The target is the RNA polymerase subunit sigma-70 from Actinomycetes, possibly just one domain of it: MNDLDEQRIRNLRTAGWGYKAIAEFCALTRDQIRSYCTTRNLDAAPVMVEHVCQWCANPIQGAARARFCSPACRHKAWRHRQKTEPMREQTCTHCGRCFAIVDKPGQKFCCHACYVRARFGTRGGRP

The starting binder is a nanobody: EVQLVESGGGVVQPGGSLRLSCVASRIIFGDFVMAWYRQTPGNQRDWLATINPEGRTLYADSVKGRFTVSRDNAKNTVYLQMNSLRPEDTALYYCRDLSGSYWGQGTLVTVSS

A model of the two together, with the target as the first chain:
Amino acid sequence: MNDLDEQRIRNLRTAGWGYKAIAEFCALTRDQIRSYCTTRNLDAAPVMVEHVCQWCANPIQGAARARFCSPACRHKAWRHRQKTEPMREQTCTHCGRCFAIVDKPGQKFCCHACYVRARFGTRGGRP
Amino acid sequence: EVQLVESGGGVVQPGGSLRLSCVASRIIFGDFVMAWYRQTPGNQRDWLATINPEGRTLYADSVKGRFTVSRDNAKNTVYLQMNSLRPEDTALYYCRDLSGSYWGQGTLVTVSS
């Protein structure tokens, strides 16, 4: 159990989650969650919040589609992904080149220039 | 919008194997806590397995040792390998993002002689 696991457990308890749900989220055993929470007197809040940050599990208020509670957590997730997983690739709709997709899985063009050429053609801006 | 699409369901005899797939559009699975659930008629969805962004897995006791969850981030796909299938494994199988509300449409698995 690392520091991020502990942060997630604390945040989910304050979001009203039970031991089973926290265990399922953290991929830790229910006994580990129960032991951690009882040793530290972490009681579940009376109102459960289901929508939580993908990185730290802090409750998300406001935008229903938000994945992270803050730009900092989004950046931490991005850094972790760069270290542990291969970059996704897609084929540019205009030039056919493979390019890396980081945060926009629906991205169709490798660069702004290819986007412009596909939408407006060559308007005399060619070098 | 995010869409989760399960596939790989079918009819199989007891003791057989199936591999389910879950593919997402417009998200990168490496950021997500992904889980598999199943549902029989008249019952709530049962949690089966979780895989977190760090690659750590956890299984329900009912499937431990028989089912394996995995992720291939190059294909943006989460898998559920199901071995030693039993008639009681017959259900509609779903993948889900545990940090939000995204569910797939489900894929049907039938285990019968």
């Amino acid at each position: 159990m690392n520091d991020l696991d502990e942060q997630r457990i604390r945040n989910l308890r304050t979001a009203g989650w039970g031991y089973k749900a926290i265990a399922e989220f953290c991929a830790l055993t229910r006994d580990q969650i129960r032991s951690y929470c009882t040793t530290r007197n972490l009681d579940a809040a009376p109102v459960m919040v289901e929508h939580v940050c993908q990185w730290c599990a802090n409750p998300i208020q406001g935008a229903a589609r938000a994945r992270f509670c803050s730009p900092a957590c989004r950046h931490k997730a991005w850094r972790h992904r760069q270290k542990t997983e291969p970059m996704r690739e897609q084929t540019c709709t205009h030039c056919g080149r493979c390019f890396a997709i980081v945060d926009k899985p629906g991205q169709k063009f490798c660069c702004h220039a290819c986007y412009v050429r596909a939408r407006f053609g060559t308007r005399g801006g060619r070098p | 919008e995010v869409q989760l699409v399960e596939s790989g369901g079918g009819v199989v005899q007891p003791g057989g194997s199936l591999r389910l797939s879950c593919v997402a559009s417009r998200i990168i699975f490496g950021d997500f806590v992904m889980a598999w659930y199943r549902q029989t008629p008249g019952n709530q969805r049962d949690w089966l397995a979780t895989i977190n962004p760090e690659g750590r897995t956890l299984y329900a006791d009912s499937v431990k040792g028989r089912f394996t969850v995995s992720r291939d981030n190059a294909k943006n796909t989460v898998y559920l390998q199901m071995n030693s299938l039993r008639p009681e494994d017959t259900a509609l199988y779903y993948c889900r993002d545990l940090s939000g509300s995204y569910w797939g449409q489900g894929t049907l698995v039938t285990v019968s002689s």

The site combines target helices bearing Asp5, Arg8, Glu24, Phe25 and Arg81 with loops bearing Ala27, Leu28, Val52, Gln54 and Phe68. The nanobody meets it with all three binding loops, CDR1 to CDR3, and some framework. Every structure and binding effect here is computed, and none is measured. Numbering runs sequentially along each chain, without an antibody scheme. Substitutions are always in the binder, and each candidate is built on and compared with the current lead, initially the starting design.

What is serine in place of Thr50 likely to do to binding? Likely diminish it greatly. In CDR2, Thr50 rests against the target's Glu24 and hydrogen-bonds to its backbone. Serine keeps a hydroxyl, yet the candidate has no reliable placement, suggesting that threonine's methyl group helps fill the space or aim the bond.

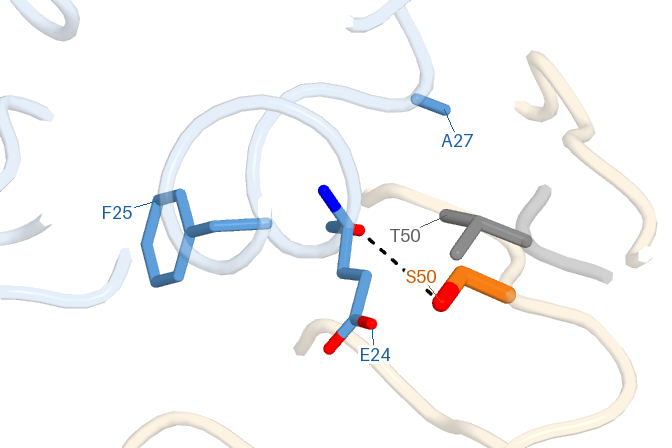
Serine in place of Thr50 near the target's Glu24, Phe25 and Ala27, with the old side chain gray, the new one orange and target residues blue. Here and below, any dashes link polar atoms that lie close in one sampled model; the discussion ignores those that don't recur across predictions.

Is the candidate with isoleucine in place of Asn52 predicted to be the better binder? No, it is predicted to be far worse. This CDR2 asparagine only grazes the target's Cys26 and Ala27, so its contacts do not explain why the modelled complex becomes uncertain.

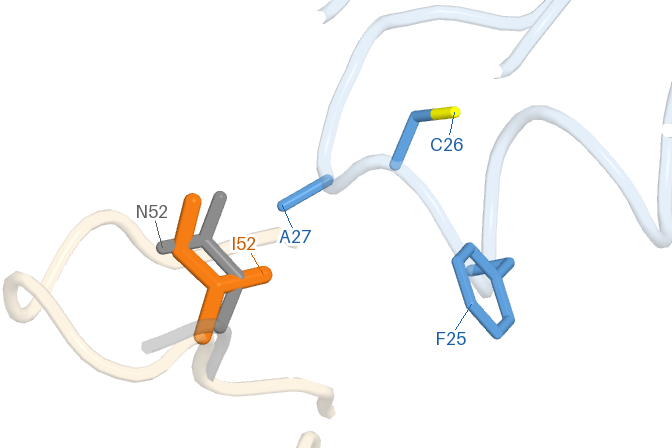
Isoleucine in place of Asn52, laid onto the earlier pose beside the target's Phe25, Cys26 and Ala27.

How would we sum up glycine in place of Leu58? Reduced binding, by prediction. Leu58 in CDR2 lies against the target's Ala27 and Leu28. Glycine has no side chain to cover that nonpolar patch, which may be why no clear binding arrangement emerges.

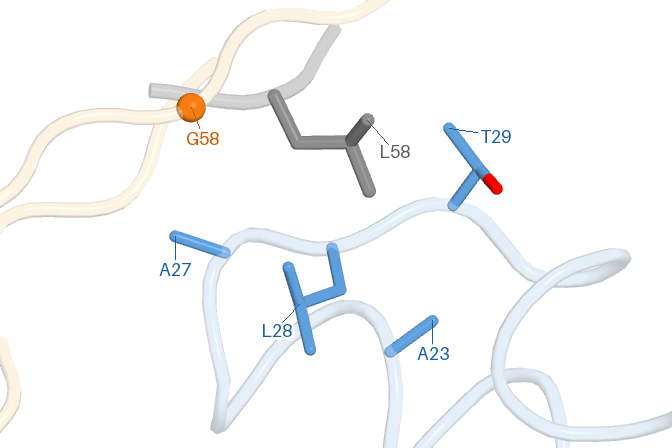
Glycine in place of Leu58, with the target's Ala27, Leu28 and Thr29.

Up, down or flat: where does predicted binding go with methionine in place of Ser99? Sharply down. Ser99 in CDR3 sits against the target's Gln54 and makes a backbone-to-backbone hydrogen bond with its Val52. The candidate cannot be placed with confidence, perhaps because such a close approach leaves little room for a long side chain.

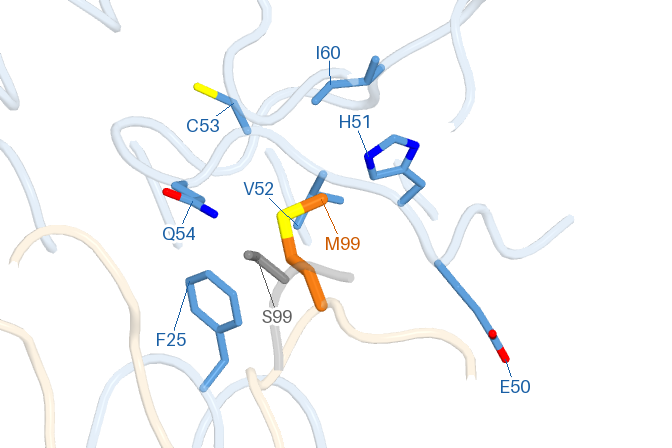
Methionine in place of Ser99, laid onto the earlier pose near the target's Val52 and Gln54.

True or false: would lysine in place of Arg56 favor binding? False; it is predicted to disfavor it strongly. From CDR2, Arg56 forms a salt bridge with the target's Asp5, hydrogen-bonds to the backbone of Cys26 and Ala27, and leans on Ala27 and Leu28. Lysine keeps the charge but yields no dependable pose. Arginine's broad guanidinium group, able to serve several partners at once, probably matters.

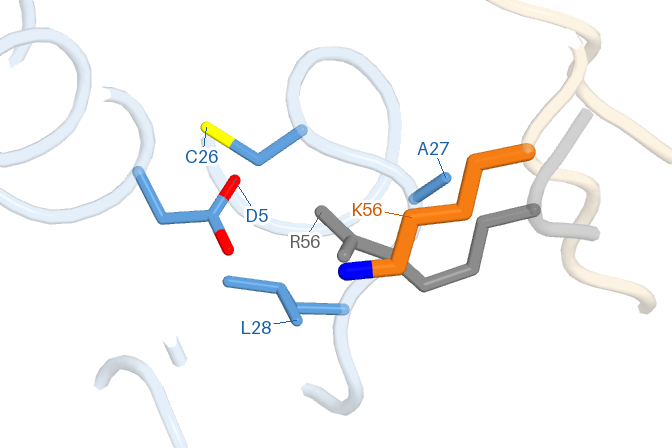
Lysine in place of Arg56, with the target's Asp5, Cys26, Ala27 and Leu28.

What are glutamate in place of Ile27 and tyrosine in place of Arg56 likely to do together? Likely weaken binding greatly. Ile27 in CDR1 only brushes the target's Arg67 and Pro105, whereas tyrosine removes the charge that pairs with Asp5. That makes position 56 the likelier cause of the uncertain pose, though this candidate cannot separate the two.

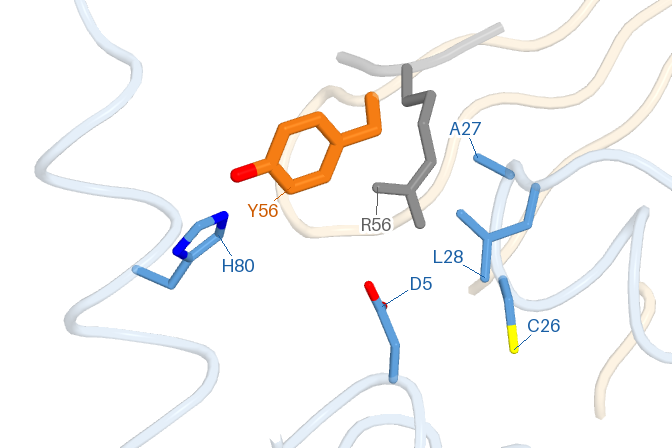
Tyrosine in place of Arg56, with the target's Asp5, Cys26, Ala27 and Leu28.

Does tryptophan in place of Phe32 make a better predicted binder? No, a comparable one. Both rings at this CDR1 position lie against the target's Gln54 and Arg67, and tryptophan adds a hydrogen bond to Gln54. Elsewhere the binder gains contacts with His80 and Glu50, while its Asp31 stops resting on Arg81. With no net benefit, Phe32 stays.

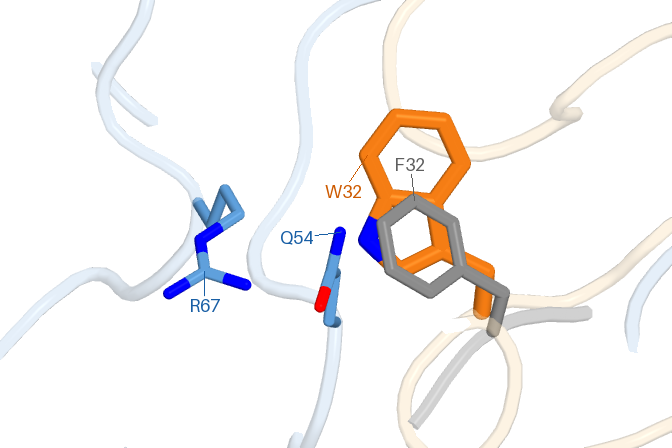
Tryptophan in place of Phe32 beside the target's Gln54 and Arg67.

What is the binding consequence of serine in place of Arg56? Greatly reduced binding is expected. Serine is neutral and presumably too short to span the target's Asp5 and the backbone at Cys26, and the model finds no convincing fit.

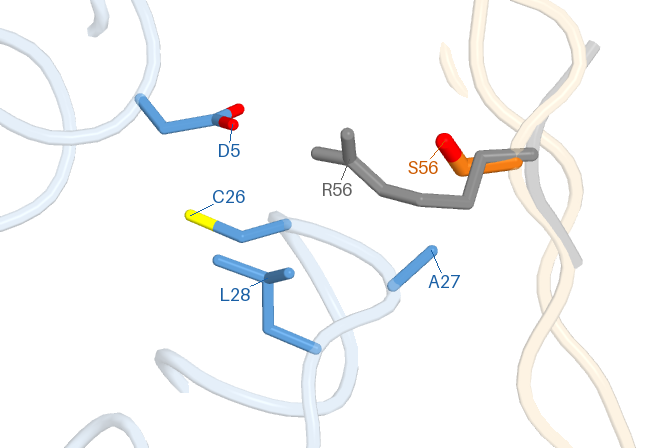
Serine in place of Arg56, laid onto the earlier pose near the target's Asp5, Cys26 and Ala27.

Does predicted binding rise, fall or hold with proline in place of Asp97? It falls steeply. Asp97 in CDR3 hardly reaches the target's Gln54, so lost contacts say little about why the placement becomes unreliable. Proline restricts the backbone and may distort the loop.

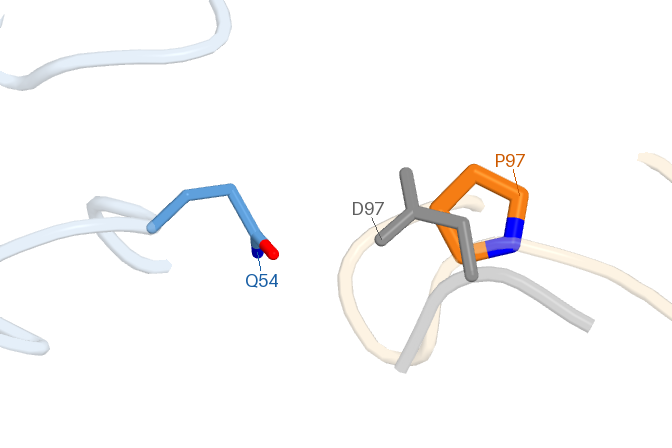
Proline in place of Asp97 near the target's Gln54.

Is it true that asparagine in place of Thr50, with tryptophan in place of Leu98, would favor binding? False; the prediction is far worse. Thr50 holds the target's Glu24, and Leu98 in CDR3 sits against neighbouring Phe25. Either substitution could spoil the fit against this helix, and with no trustworthy pose we cannot say which does.

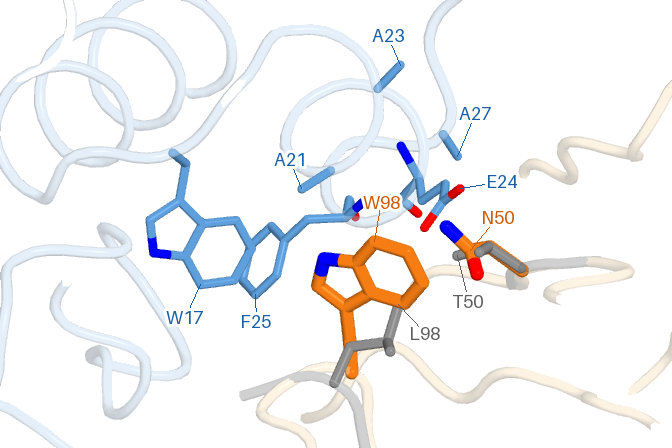
Asparagine in place of Thr50 and tryptophan in place of Leu98, laid onto the earlier pose near the target's Trp17, Glu24 and Phe25.

What is isoleucine in place of Pro53 likely to do? Likely enhance binding greatly. Pro53 in CDR2 just skims the target's His80, while isoleucine settles against its Gln54, Trp55 and Phe68. A branched hydrocarbon suits those aromatic rings, and burying it plausibly drives the gain.

The binder also adds hydrogen bonds from the Val33 backbone to Gln54 and from Tyr37 to Glu24. Its Asp31 no longer rests on Arg81, and its Glu54 nears the like-charged Asp5, but these costs appear to be outweighed. This candidate becomes the current lead.

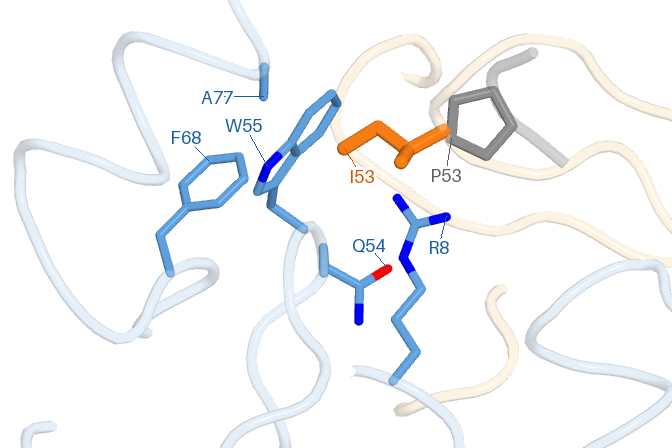
Isoleucine in place of Pro53, with the target's Gln54, Trp55 and Phe68.

Is the candidate with leucine in place of Thr50 and phenylalanine in place of Ser99 predicted to bind better? No, worse. Leucine touches the target's Glu24 and Ala27 but cannot make threonine's hydrogen bond. Ser99, which in the current lead hydrogen-bonds to Gln54, gives way to a ring lying against Trp17 and Phe25. The binder shifts, losing the Val33 and Tyr37 hydrogen bonds and Trp47's contact with Glu24. The added nonpolar contact apparently cannot repay those losses.

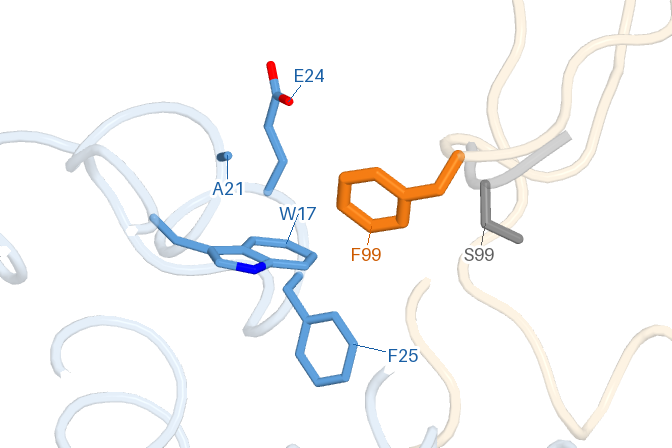
Phenylalanine in place of Ser99 near the target's Trp17 and Phe25, with the old binder laid onto the new pose.

How do proline in place of Gly30 and arginine in place of Ser99 affect binding? They are predicted to reduce it greatly. Proline in CDR1 presses on the target's Arg81, which glycine only grazed. Arginine lies against Gln54 without serine's hydrogen bond, and the pose moves. Crowding at 99 would fit the methionine result, but a stiffened CDR1 could also contribute.

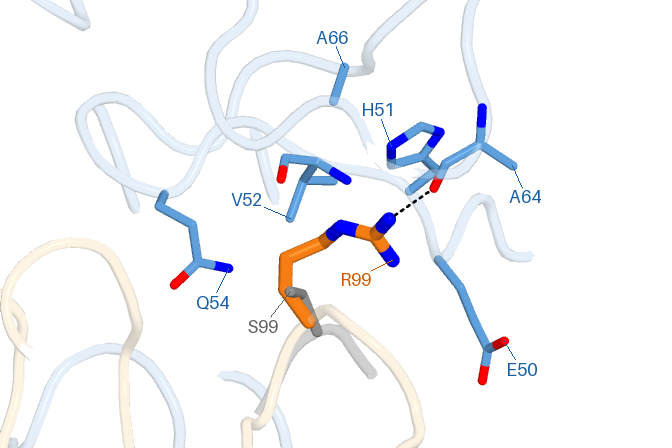
Arginine in place of Ser99, with the target's Glu50, Val52 and Gln54.

Up, down or flat with glycine in place of Ser99? Up, in the prediction. The hydrogen bond to the target's Gln54 goes, and the backbone-to-backbone bond with its Val52, seen in the starting design, returns. Having no side chain probably lets CDR3 draw close, consistent with the setbacks in every candidate carrying a larger residue here. Gly99 joins Ile53 in the current lead.

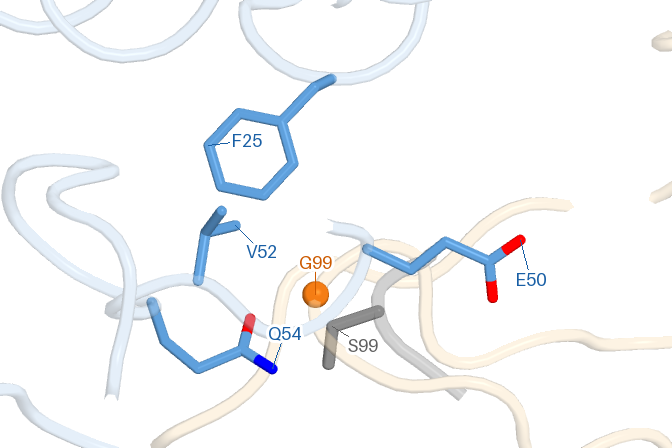
Glycine in place of Ser99, with the target's Val52 and Gln54.

True or false: would glutamate in place of Gly30 favor binding? False; predicted binding is essentially unaffected. Glycine's faint touch on the target's Arg81 is exchanged for contact with Phe68, but the new charge forms no salt bridge. The current lead keeps Gly30.

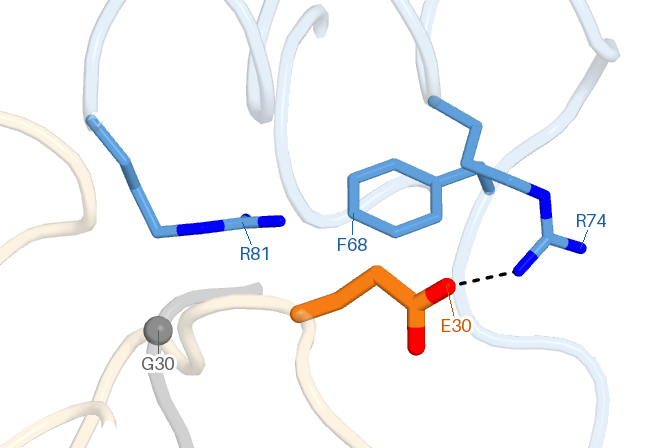
Glutamate in place of Gly30 near the target's Phe68, Arg74 and Arg81, with the old binder laid onto the new pose.

What are asparagine in place of Leu58 and leucine in place of Gly100 likely to do? Likely enhance binding. Leu58 has been lying against the target's Ala27, Leu28 and Thr29; asparagine keeps the Ala27 contact and hydrogen-bonds to the Leu28 backbone, neither of which a glycine offers through a side chain. In CDR3, Gly100 scarcely met Gln54, whereas leucine reaches the target's His51 and Arg65.

Meanwhile the binder's Thr50 gains contact with Ala27 as Arg56 lets go of it. Either substitution could account for the improvement, and both pass into the current lead.

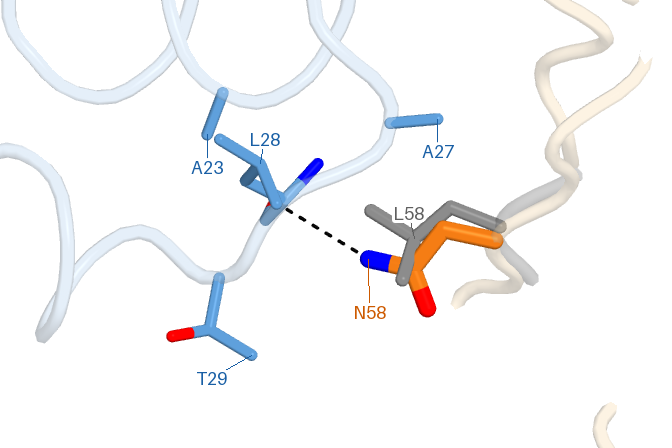
Asparagine in place of Leu58, with the target's Ala27, Leu28 and Thr29.

Is a candidate with tyrosine in place of both Leu98 and Leu100 predicted to be the better binder? No, it is predicted to be worse. Tyr98 keeps the target's Phe25, trades Glu24 for Trp17 and bonds to Gln54 through its own backbone. Tyr100 leaves His51 and hydrogen-bonds to Arg67 and the Arg65 backbone, while the binder's Arg56 regains Ala27.

However, CDR3 loses the hydrogen bonds from Asp97 to Gln54, Gly99 to Val52 and Ser101 to Glu50. One or both rings seem to disturb the loop's seating.

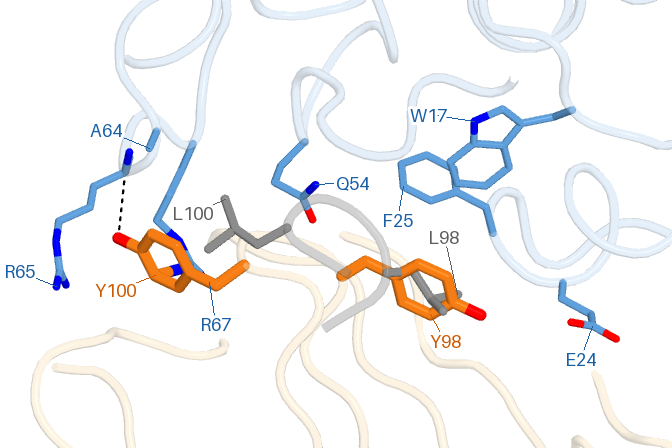
Tyrosines in place of Leu98 and Leu100, with the target's Trp17, Phe25, Arg65 and Arg67.

What follows from tyrosine in place of Arg56 together with leucine in place of Asp97? Greatly reduced binding, as modelled. Tyrosine gives up the target's Asp5, Cys26 and Leu28 and only skims Ala27. Asp97 now hydrogen-bonds to Gln54, while leucine finds no lasting partner. The binder shifts, with Ile53 leaving Phe68 and Ser101 no longer resting on Glu50. Both substitutions remove polar links, so either may contribute.

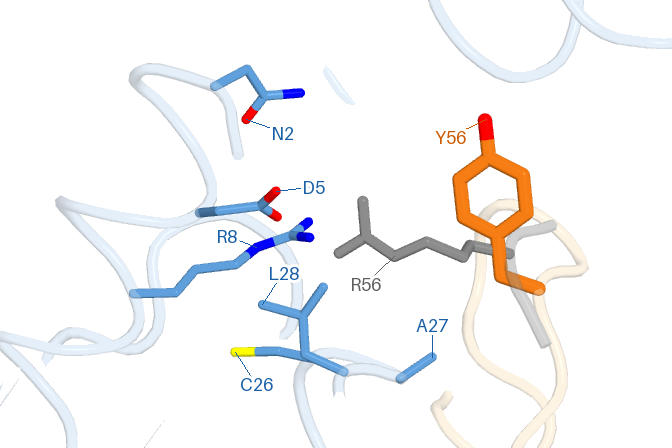
Tyrosine in place of Arg56, with the target's Asp5, Arg8, Cys26 and Leu28.

Which way does predicted binding go with tyrosine in place of Arg56 alone? Far down. Tyrosine merely brushes the target's Asn2 and Ala27. Removing arginine ends its like-charge encounter with Arg8, but also the Asp5 salt bridge, the Cys26 backbone bond and the Leu28 contact. This substitution is thus enough for a large loss, even with Asp97 intact.

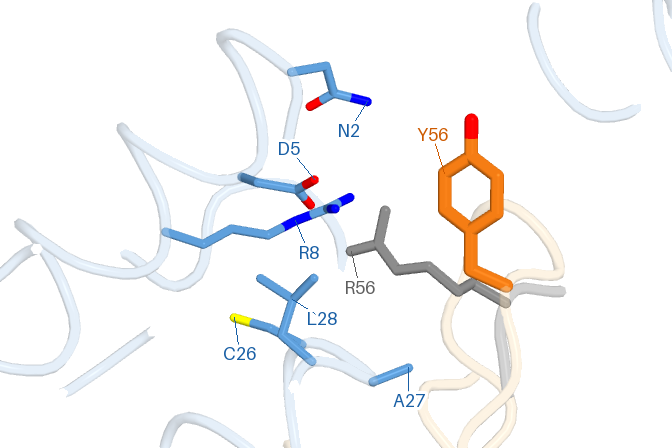
Tyrosine in place of Arg56, with the target's Asn2, Asp5, Cys26 and Ala27.

The best design overall carries Ile53, Asn58, Gly99 and Leu100. It is predicted to bind far better than the starting nanobody, with a confidently modelled interface.

Its sequence is: EVQLVESGGGVVQPGGSLRLSCVASRIIFGDFVMAWYRQTPGNQRDWLATINIEGRTNYADSVKGRFTVSRDNAKNTVYLQMNSLRPEDTALYYCRDLGLSYWGQGTLVTVSS

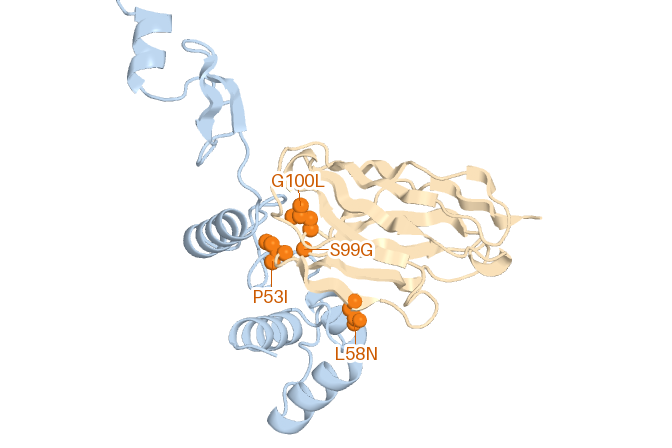
The whole final complex, with the target pale blue, the binder pale orange and side chains that differ from the start as orange spheres.

So what does this target want from a binder? In CDR2, the predictions favor a branched nonpolar side chain at 53 against the target's Trp55 and Phe68, arginine at 56 to join Asp5 and the Cys26 backbone, and threonine at 50 against Glu24. Position 58 appears to need a side chain that reaches Ala27 and Leu28. In CDR3, they favor glycine at 99 for backbone pairing with Val52, flanked by leucine at 98 on Phe25 and leucine at 100 on His51 and Arg65, though Leu100's benefit is seen only alongside Asn58. Around these, the binder's Asp31 pairs with Arg67 and Arg81, its Glu54 pairs with Arg8, and its Val33 and Asp97 hydrogen-bond to the target's Gln54.

The predictions argue against replacing Arg56 or Thr50, even conservatively, and against bulk at 99, isoleucine at 52, glycine at 58, proline at 97 and paired tyrosines at 98 and 100. Tryptophan at 32 and glutamate at 30 bring no predicted gain. New contacts seem to help most when they leave the close fit to the target's backbone undisturbed.